# Shaping a minibinder against a PH domain-containing protein

The target, a PH domain-containing protein from Nitrobacteraceae: MSWDKPFREPIELPDGNTLVSLRDAGAYITQLSPSEHDAKEWQTAMHCLIEAADYGGPVSFARLGVAQALHRHQEKVFDPTRKRSRWRKPGLS

The starting 73-residue binder: PSLRDVVREILRDYKREKRRKGVDPNAAIREAARIVEGYDDERLKKYFNAAARLKVGPEEYDDLIDELERYLQ

Structure prediction before any mutation:
């Protein structure tokens, strides 16, 4: 129930899947590599998720934390095959 | 007035100042975190310390304040 709270707007992942609820985001974070899981951005996101799910905290903070963590690598690497696809399309292609 | 009331009023004060001075909403969250450190509420301390790491944009501030005020009731 509390972990089933939806984000105001689903979060789109690079692979085409979306995170609709706090539970979806939590599950996503627990499956990250250890180096990603240790990143400050992902730890902040998890903390905000737990507060929203278990203690009535703002879901908007949780969404913001996840969105900022997803973009932590945005300026580092681009898909060199971009002209054939727009970017690594969300899991459907 | 409870700790929650004091923090809520600080956030409202920064929202009011924003119209006059273009105040950074992240500064409001950091000030609330600093004040919470003076009270004996470990969960709220940890939460505001985590929130202070977020970069809240102007378009998110009003919605976030509404949610925080509800959370602090």
């Amino acid at each position: 129930m509390s972990w089933d709270k939806p984000f105001r707007e689903p979060i789109e992942l690079p692979d085409g899947n979306t995170l609709v609820s706090l539970r979806d985001a939590g599950a996503y974070i627990t499956q990250l590599s250890p180096s990603e899981h240790d990143a400050k951005e992902w730890q902040t996101a998890m903390h905000c998720l737990i507060e929203a799910a278990d203690y009535g905290g703002p879901v908007s903070f949780a969404r913001l934390g996840v969105a900022q963590a997803l973009h932590r690598h945005q300026e580092k690497v681009f898909d060199p095959t971009r002209k054939r696809s727009r970017w690594r399309k969300p899991g459907l292609s | 007035p409870s700790l929650r009331d004091v923090v809520r009023e600080i956030l409202r004060d920064y929202k009011r100042e924003k119209r006059r001075k273009g105040v950074d909403p992240n500064a409001a969250i950091r000030e609330a975190a600093r004040i919470v450190e003076g009270y004996d509420d470990e969960r709220l301390k940890k939460y505001f310390n985590a929130a202070a790491r977020l970069k809240v944009g102007p378009e998110e501030y009003d919605d976030l304040i509404d949610e925080l005020e509800r959370y602090l009731q």

The target site is a hydrophobic patch of Pro58, Phe61 and Leu64, bordered by Arg8, Lys40, Glu51, Tyr55, Ser60 and Gln68. The binder covers it mainly with helices 3 and 4 and the loop between them.

Nothing here is measured: all structures and effects on binding are model predictions. Each variant is compared with the parent sequence, the best design up to that point.

## Helices 3 and 4 over the hydrophobic patch

What does Y47F/K55V do? It is computed to be neutral, and the parent sequence stays. Binder Phe47 meets target Glu51, Pro58 and Phe61 just as tyrosine does. Binder residue 55 bonds to target Gln68 through its backbone, which valine can also supply.

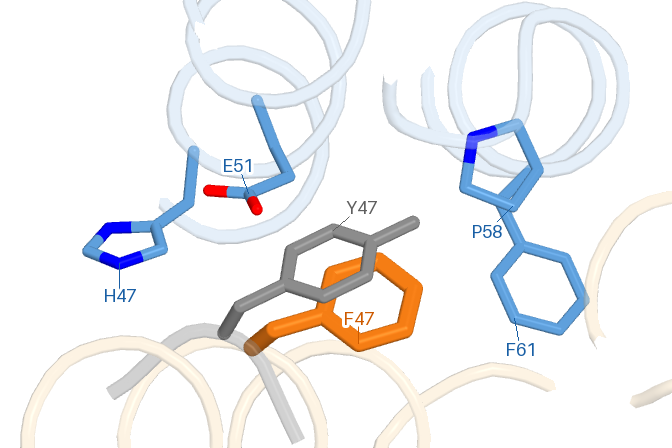
Y47F beside target Glu51, Pro58 and Phe61, with the old side chain gray, the new one orange and target residues blue. Dashes in these pictures mark polar contacts in a single prediction; only those that persist from model to model count as bonds in the text.

How does R43H/Y47F/R53Q/E67A fare? It is computed to be favorable and becomes the parent sequence. Binder His43 trades a salt bridge with target Glu51 for a hydrogen bond, Phe47 adds target Cys48, and Gln53 hydrogen-bonds to target Lys40. Binder Ala67 gives up hydrogen bonds to target Val59 and Ser60. Removing a positive charge near that lysine may help, though no mutation can be credited alone.

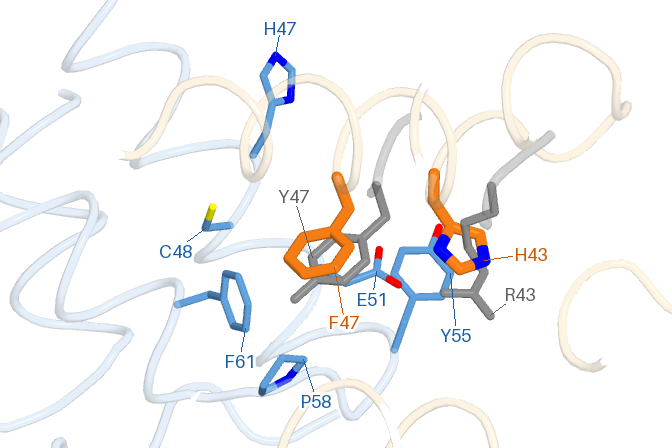
Y47F and R43H with target Cys48, Glu51, Tyr55 and Phe61.

What about L44H/V56F/L64F/A67F? This variant is computed to be unfavorable and is dropped. The new phenylalanines all reach the hydrophobic patch, while binder His44 makes no lasting contact. However, binder Ile29 and Leu68 lose target Phe61, and binder Leu54 loses target Thr44. The rings may displace existing packing instead of adding to it.

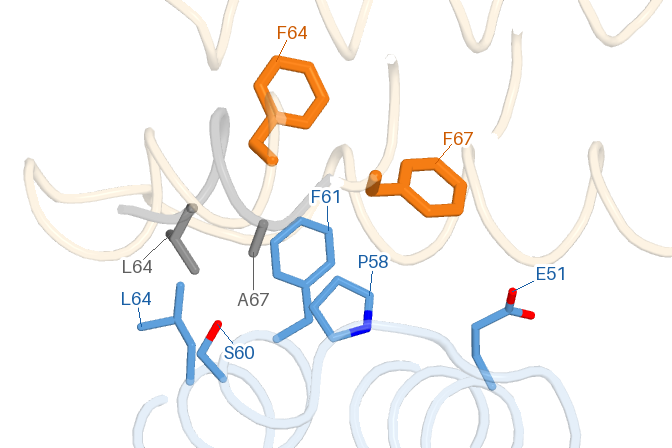
L64F and A67F with target Pro58, Ser60 and Phe61.

What follows from L44G/L54F/K55L/Y71F? The result is computed to be strongly unfavorable, with no reliable placement of the binder. In the parent sequence, Tyr71 hydrogen-bonds to target Glu51, which phenylalanine cannot do, and Leu54 fits against target Thr44, Phe61 and Leu64. Either change could matter, and glycine may also loosen helix 3.

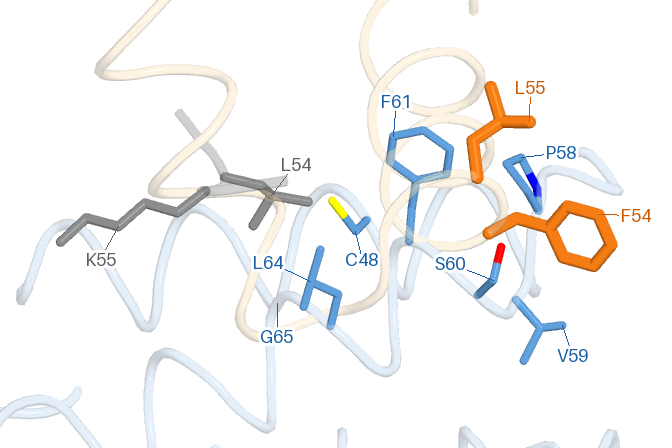
L54F and K55L laid onto the earlier pose, near target Phe61 and Leu64.

## Helix 1, behind the interface

How does Y14F/E17I compare? It is computed to be favorable, and both mutations are kept. Neither position holds a target contact before or after. Elsewhere, binder Gln53 gains a backbone hydrogen bond to target Gln68 and binder Glu59 a salt bridge to target Arg8, while some packing on target Phe61 disappears. Any benefit is presumably indirect, perhaps through the binder's own fold.

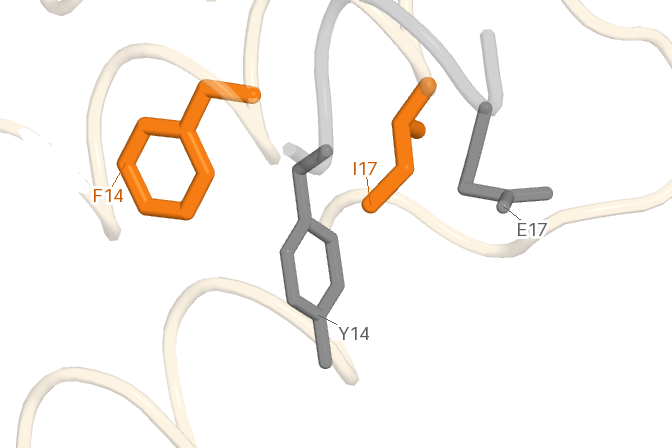
Y14F and E17I, with the old binder laid onto the new pose and no target residue close enough to draw.

## Helix 4 beside target Arg8 and Ser60

What happens with E60L/D63T? The pair is computed to be strongly unfavorable, leaving the pose uncertain. In the parent sequence, Glu60 lies against target Ser60, Phe61 and Leu64, and Asp63 hydrogen-bonds to target Ser60. Removing two acids near the positive target Arg8 may spoil the charge match.

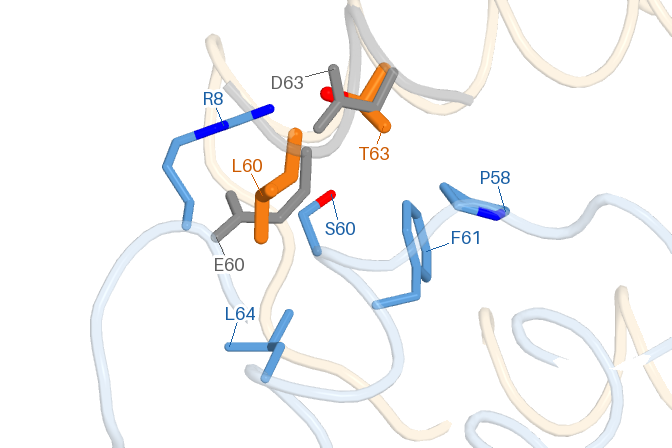
E60L and D63T laid onto the earlier pose, near target Arg8, Ser60 and Leu64.

And with E59K/D63E/L64P? This too is computed to be strongly unfavorable. Reversing the charge at binder position 59 breaks the salt bridge to target Arg8. Binder Glu63 adds hydrogen bonds to the target backbone, and Pro64 still touches target Phe61, but proline lacks a backbone NH and probably disturbs helix 4.

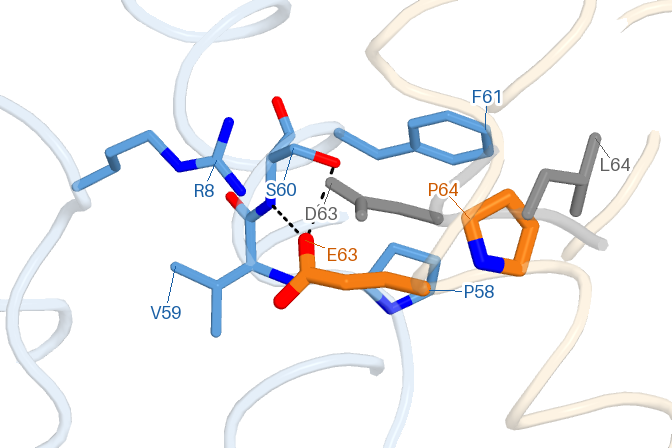
D63E and L64P with target Pro58, Val59, Ser60 and Phe61.

## Helix 3 and its surroundings

What is the effect of R20K/H43R/F47Y? It is computed to be unfavorable. Binder Lys20 stays off the target, and Arg43 restores the salt bridge to target Glu51. Binder Tyr47 loses target Phe61, which may be the cost here, although tyrosine does reach that ring in the starting design.

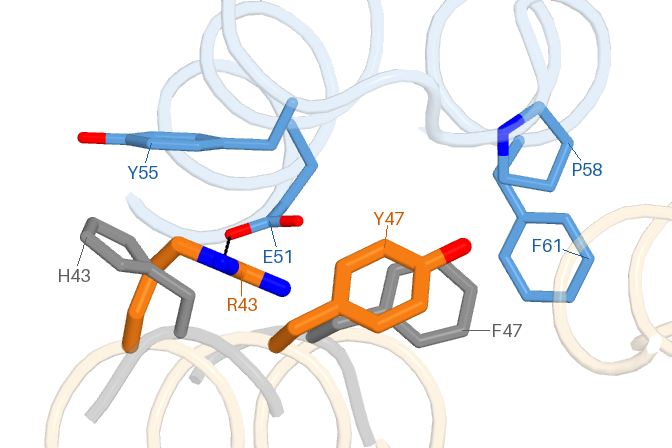
F47Y and H43R with target Glu51, Tyr55, Pro58 and Phe61.

Where does H43R/A51L/Q53R lead? It is computed to be strongly unfavorable, and the binder shifts on the target. Binder Arg43 again pairs with target Glu51, but Arg53 brings a positive charge close to target Lys40, and Leu51 puts more bulk against target Phe61. Repulsion and crowding are both plausible causes.

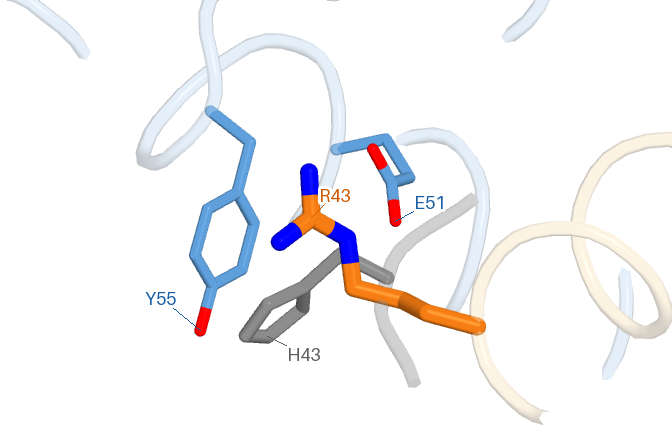
H43R with target Glu51 and Tyr55.

How about F47R/A50T/L54W/A67L? The set is computed to be strongly unfavorable, and no dependable complex emerges. In the parent sequence, Phe47, Leu54 and Ala67 all rest on the hydrophobic patch, while Ala50 only grazes the target. Arginine would bring charge to a nonpolar surface, and the other three side chains may be too large.

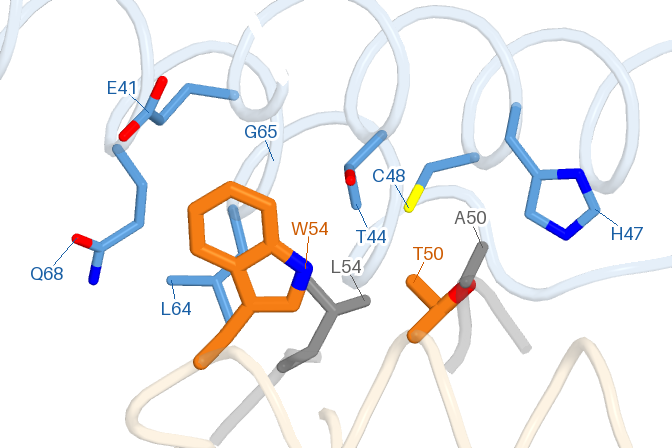
L54W and A50T with target Thr44, His47, Cys48 and Leu64.

What does V23A/E37N change? It is computed to be favorable and is carried forward. Binder position 23 sits in a loop and 37 in helix 2, and neither engages the target in either form. Binder Leu54 newly touches target Gln68, but the contacts do little to explain the gain.

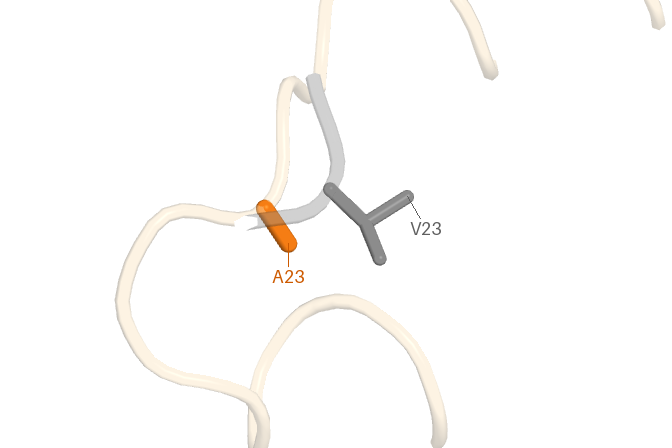
V23A, with no target residue near enough to show.

What comes of A51D/R70L? It is computed to be strongly unfavorable, with no trustworthy pose. In the parent sequence, Ala51 sits against target Phe61, while Arg70 just brushes target Gly56. Aspartate is the likelier problem, since burying a carboxylate against a nonpolar ring strips away its water without providing a partner.

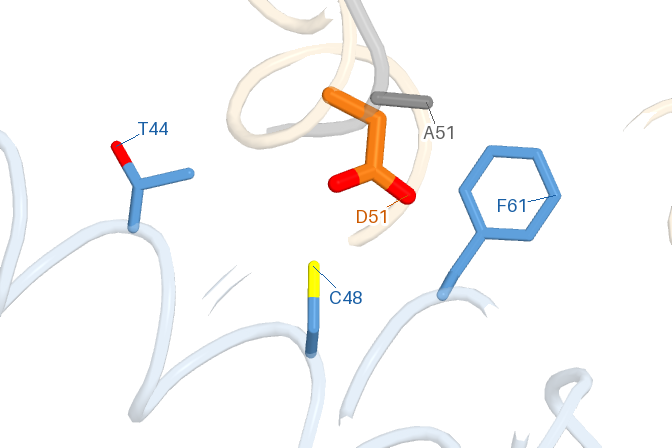
A51D laid onto the earlier pose, near target Thr44, Cys48 and Phe61.

## Helix 3 and the loop facing target Gln68

How does H43R/F47Y/K55E turn out? It is computed to be strongly unfavorable. Binder Arg43 forms its salt bridge with target Glu51, but Tyr47 loses target Pro58 and Phe61. In the binder's loop, Glu55 no longer makes the backbone hydrogen bond to target Gln68, and Leu54 also lets go of that residue. Loosening two regions at once may explain the size of the drop.

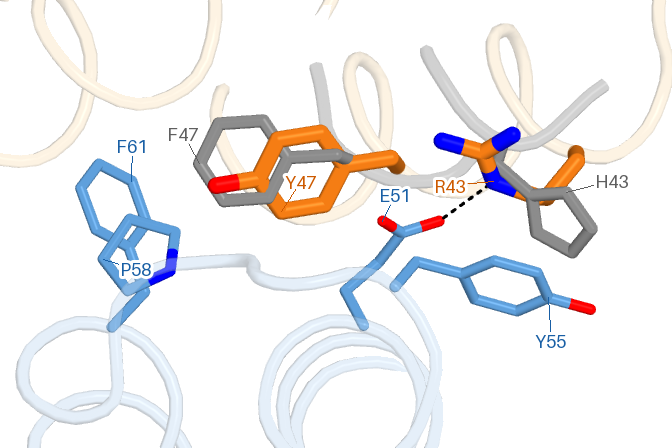
F47Y and H43R beside target Glu51, Tyr55, Pro58 and Phe61.

What about I29L/A51R/L54F? This variant is computed to be strongly unfavorable. All three new side chains touch target Phe61, and binder Phe54 spreads across more of the site than leucine. Yet binder Phe47 loses target Phe61, His43 loses target Tyr55, and Lys55 loses its bond to target Gln68. The added bulk seems to pry other contacts apart.

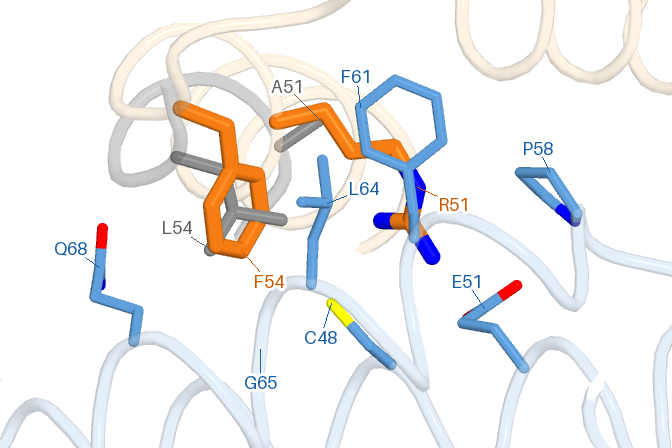
L54F and A51R with target Cys48, Phe61, Leu64 and Gln68.

What does H43R/K55N do? It is computed to be neutral and is not kept. Binder Arg43 still leans on target Tyr55 but makes no bond to target Glu51, while binder Asn55 preserves the backbone bond to target Gln68. This suggests that H43R alone does not account for the earlier losses.

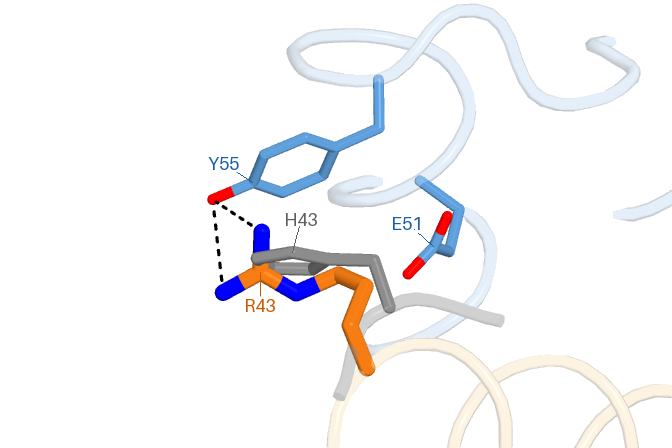
H43R beside target Glu51 and Tyr55.

How does V7I/A51L/Q53K/L54M fare? It is computed to be strongly unfavorable, and the binder cannot be placed with confidence. Binder Val7 lies outside the interface. The other mutations again enlarge Ala51 against target Phe61, add positive charge near target Lys40 and replace the loop's Leu54, so any of them could contribute.

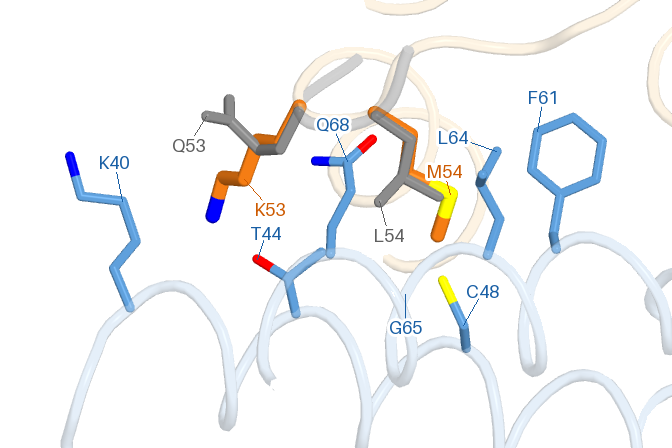
L54M and Q53K laid onto the earlier pose, near target Lys40, Thr44 and Gln68.

## Behind the contact face

What happens with V6A/F48Y/Y61F? It is computed to be favorable and is adopted. These binder positions, in helices 1, 3 and 4, have no stable target contact before or after. Binder Phe47 gains target Cys48, Ala50 gains target Thr44 and binder Leu64 gains target Pro58, while His43 packs less against target Glu51. The helices may settle differently, though the cause is unclear.

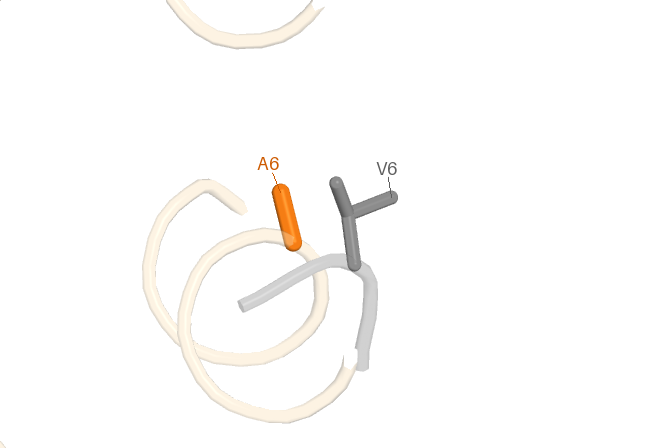
V6A, with no target residue within drawing range.

## The whole interface

The best design overall, computed to be far more favorable than the start: PSLRDAVREILRDFKRIKRRKGADPNAAIREAARIVNGYDDEHLKKFYNAAAQLKVGPEEFDDLIDALERYLQ

It carries V6A/Y14F/E17I/V23A/E37N/R43H/Y47F/F48Y/R53Q/Y61F/E67A.

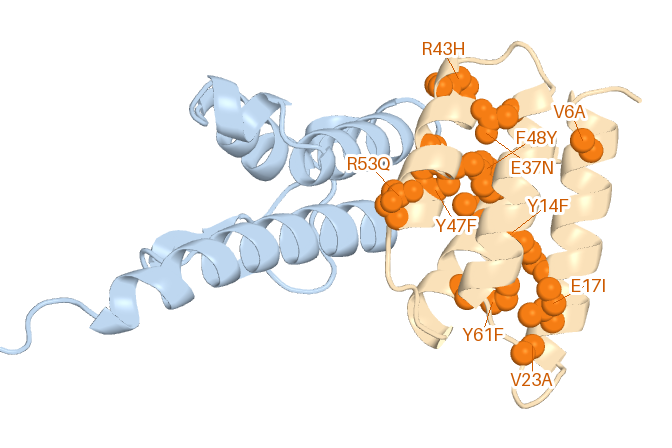
The final complex, with the target pale blue, the binder pale orange and side chains that differ from the start as orange spheres.

What does this target want from a binder? The predictions favor a closely fitted nonpolar center. Binder Ile29, Phe47, Ala51, Leu54, Val56 and Leu64 surround target Phe61, with a small residue at 51 and leucine at 54. Every variant replacing either of those two is computed to be strongly unfavorable, although always alongside other mutations.

At the rim, the predictions favor matched polar groups: binder Gln53 for target Lys40, and binder Glu59 and Asp63 for target Arg8, with Asp63 also bonding to target Ser60. Binder His43 hydrogen-bonds to target Glu51, though arginine can be tolerated there. Binder position 55 appears to accept valine or asparagine, which keep its backbone bond to target Gln68.

The predictions argue against extra bulk or charge over the hydrophobic patch, positive charge at binder position 53, stripping the acids near target Arg8, and proline within helix 4. They also favor exploring positions away from the target, where several variants improve on the parent sequence without changing any contacting side chain.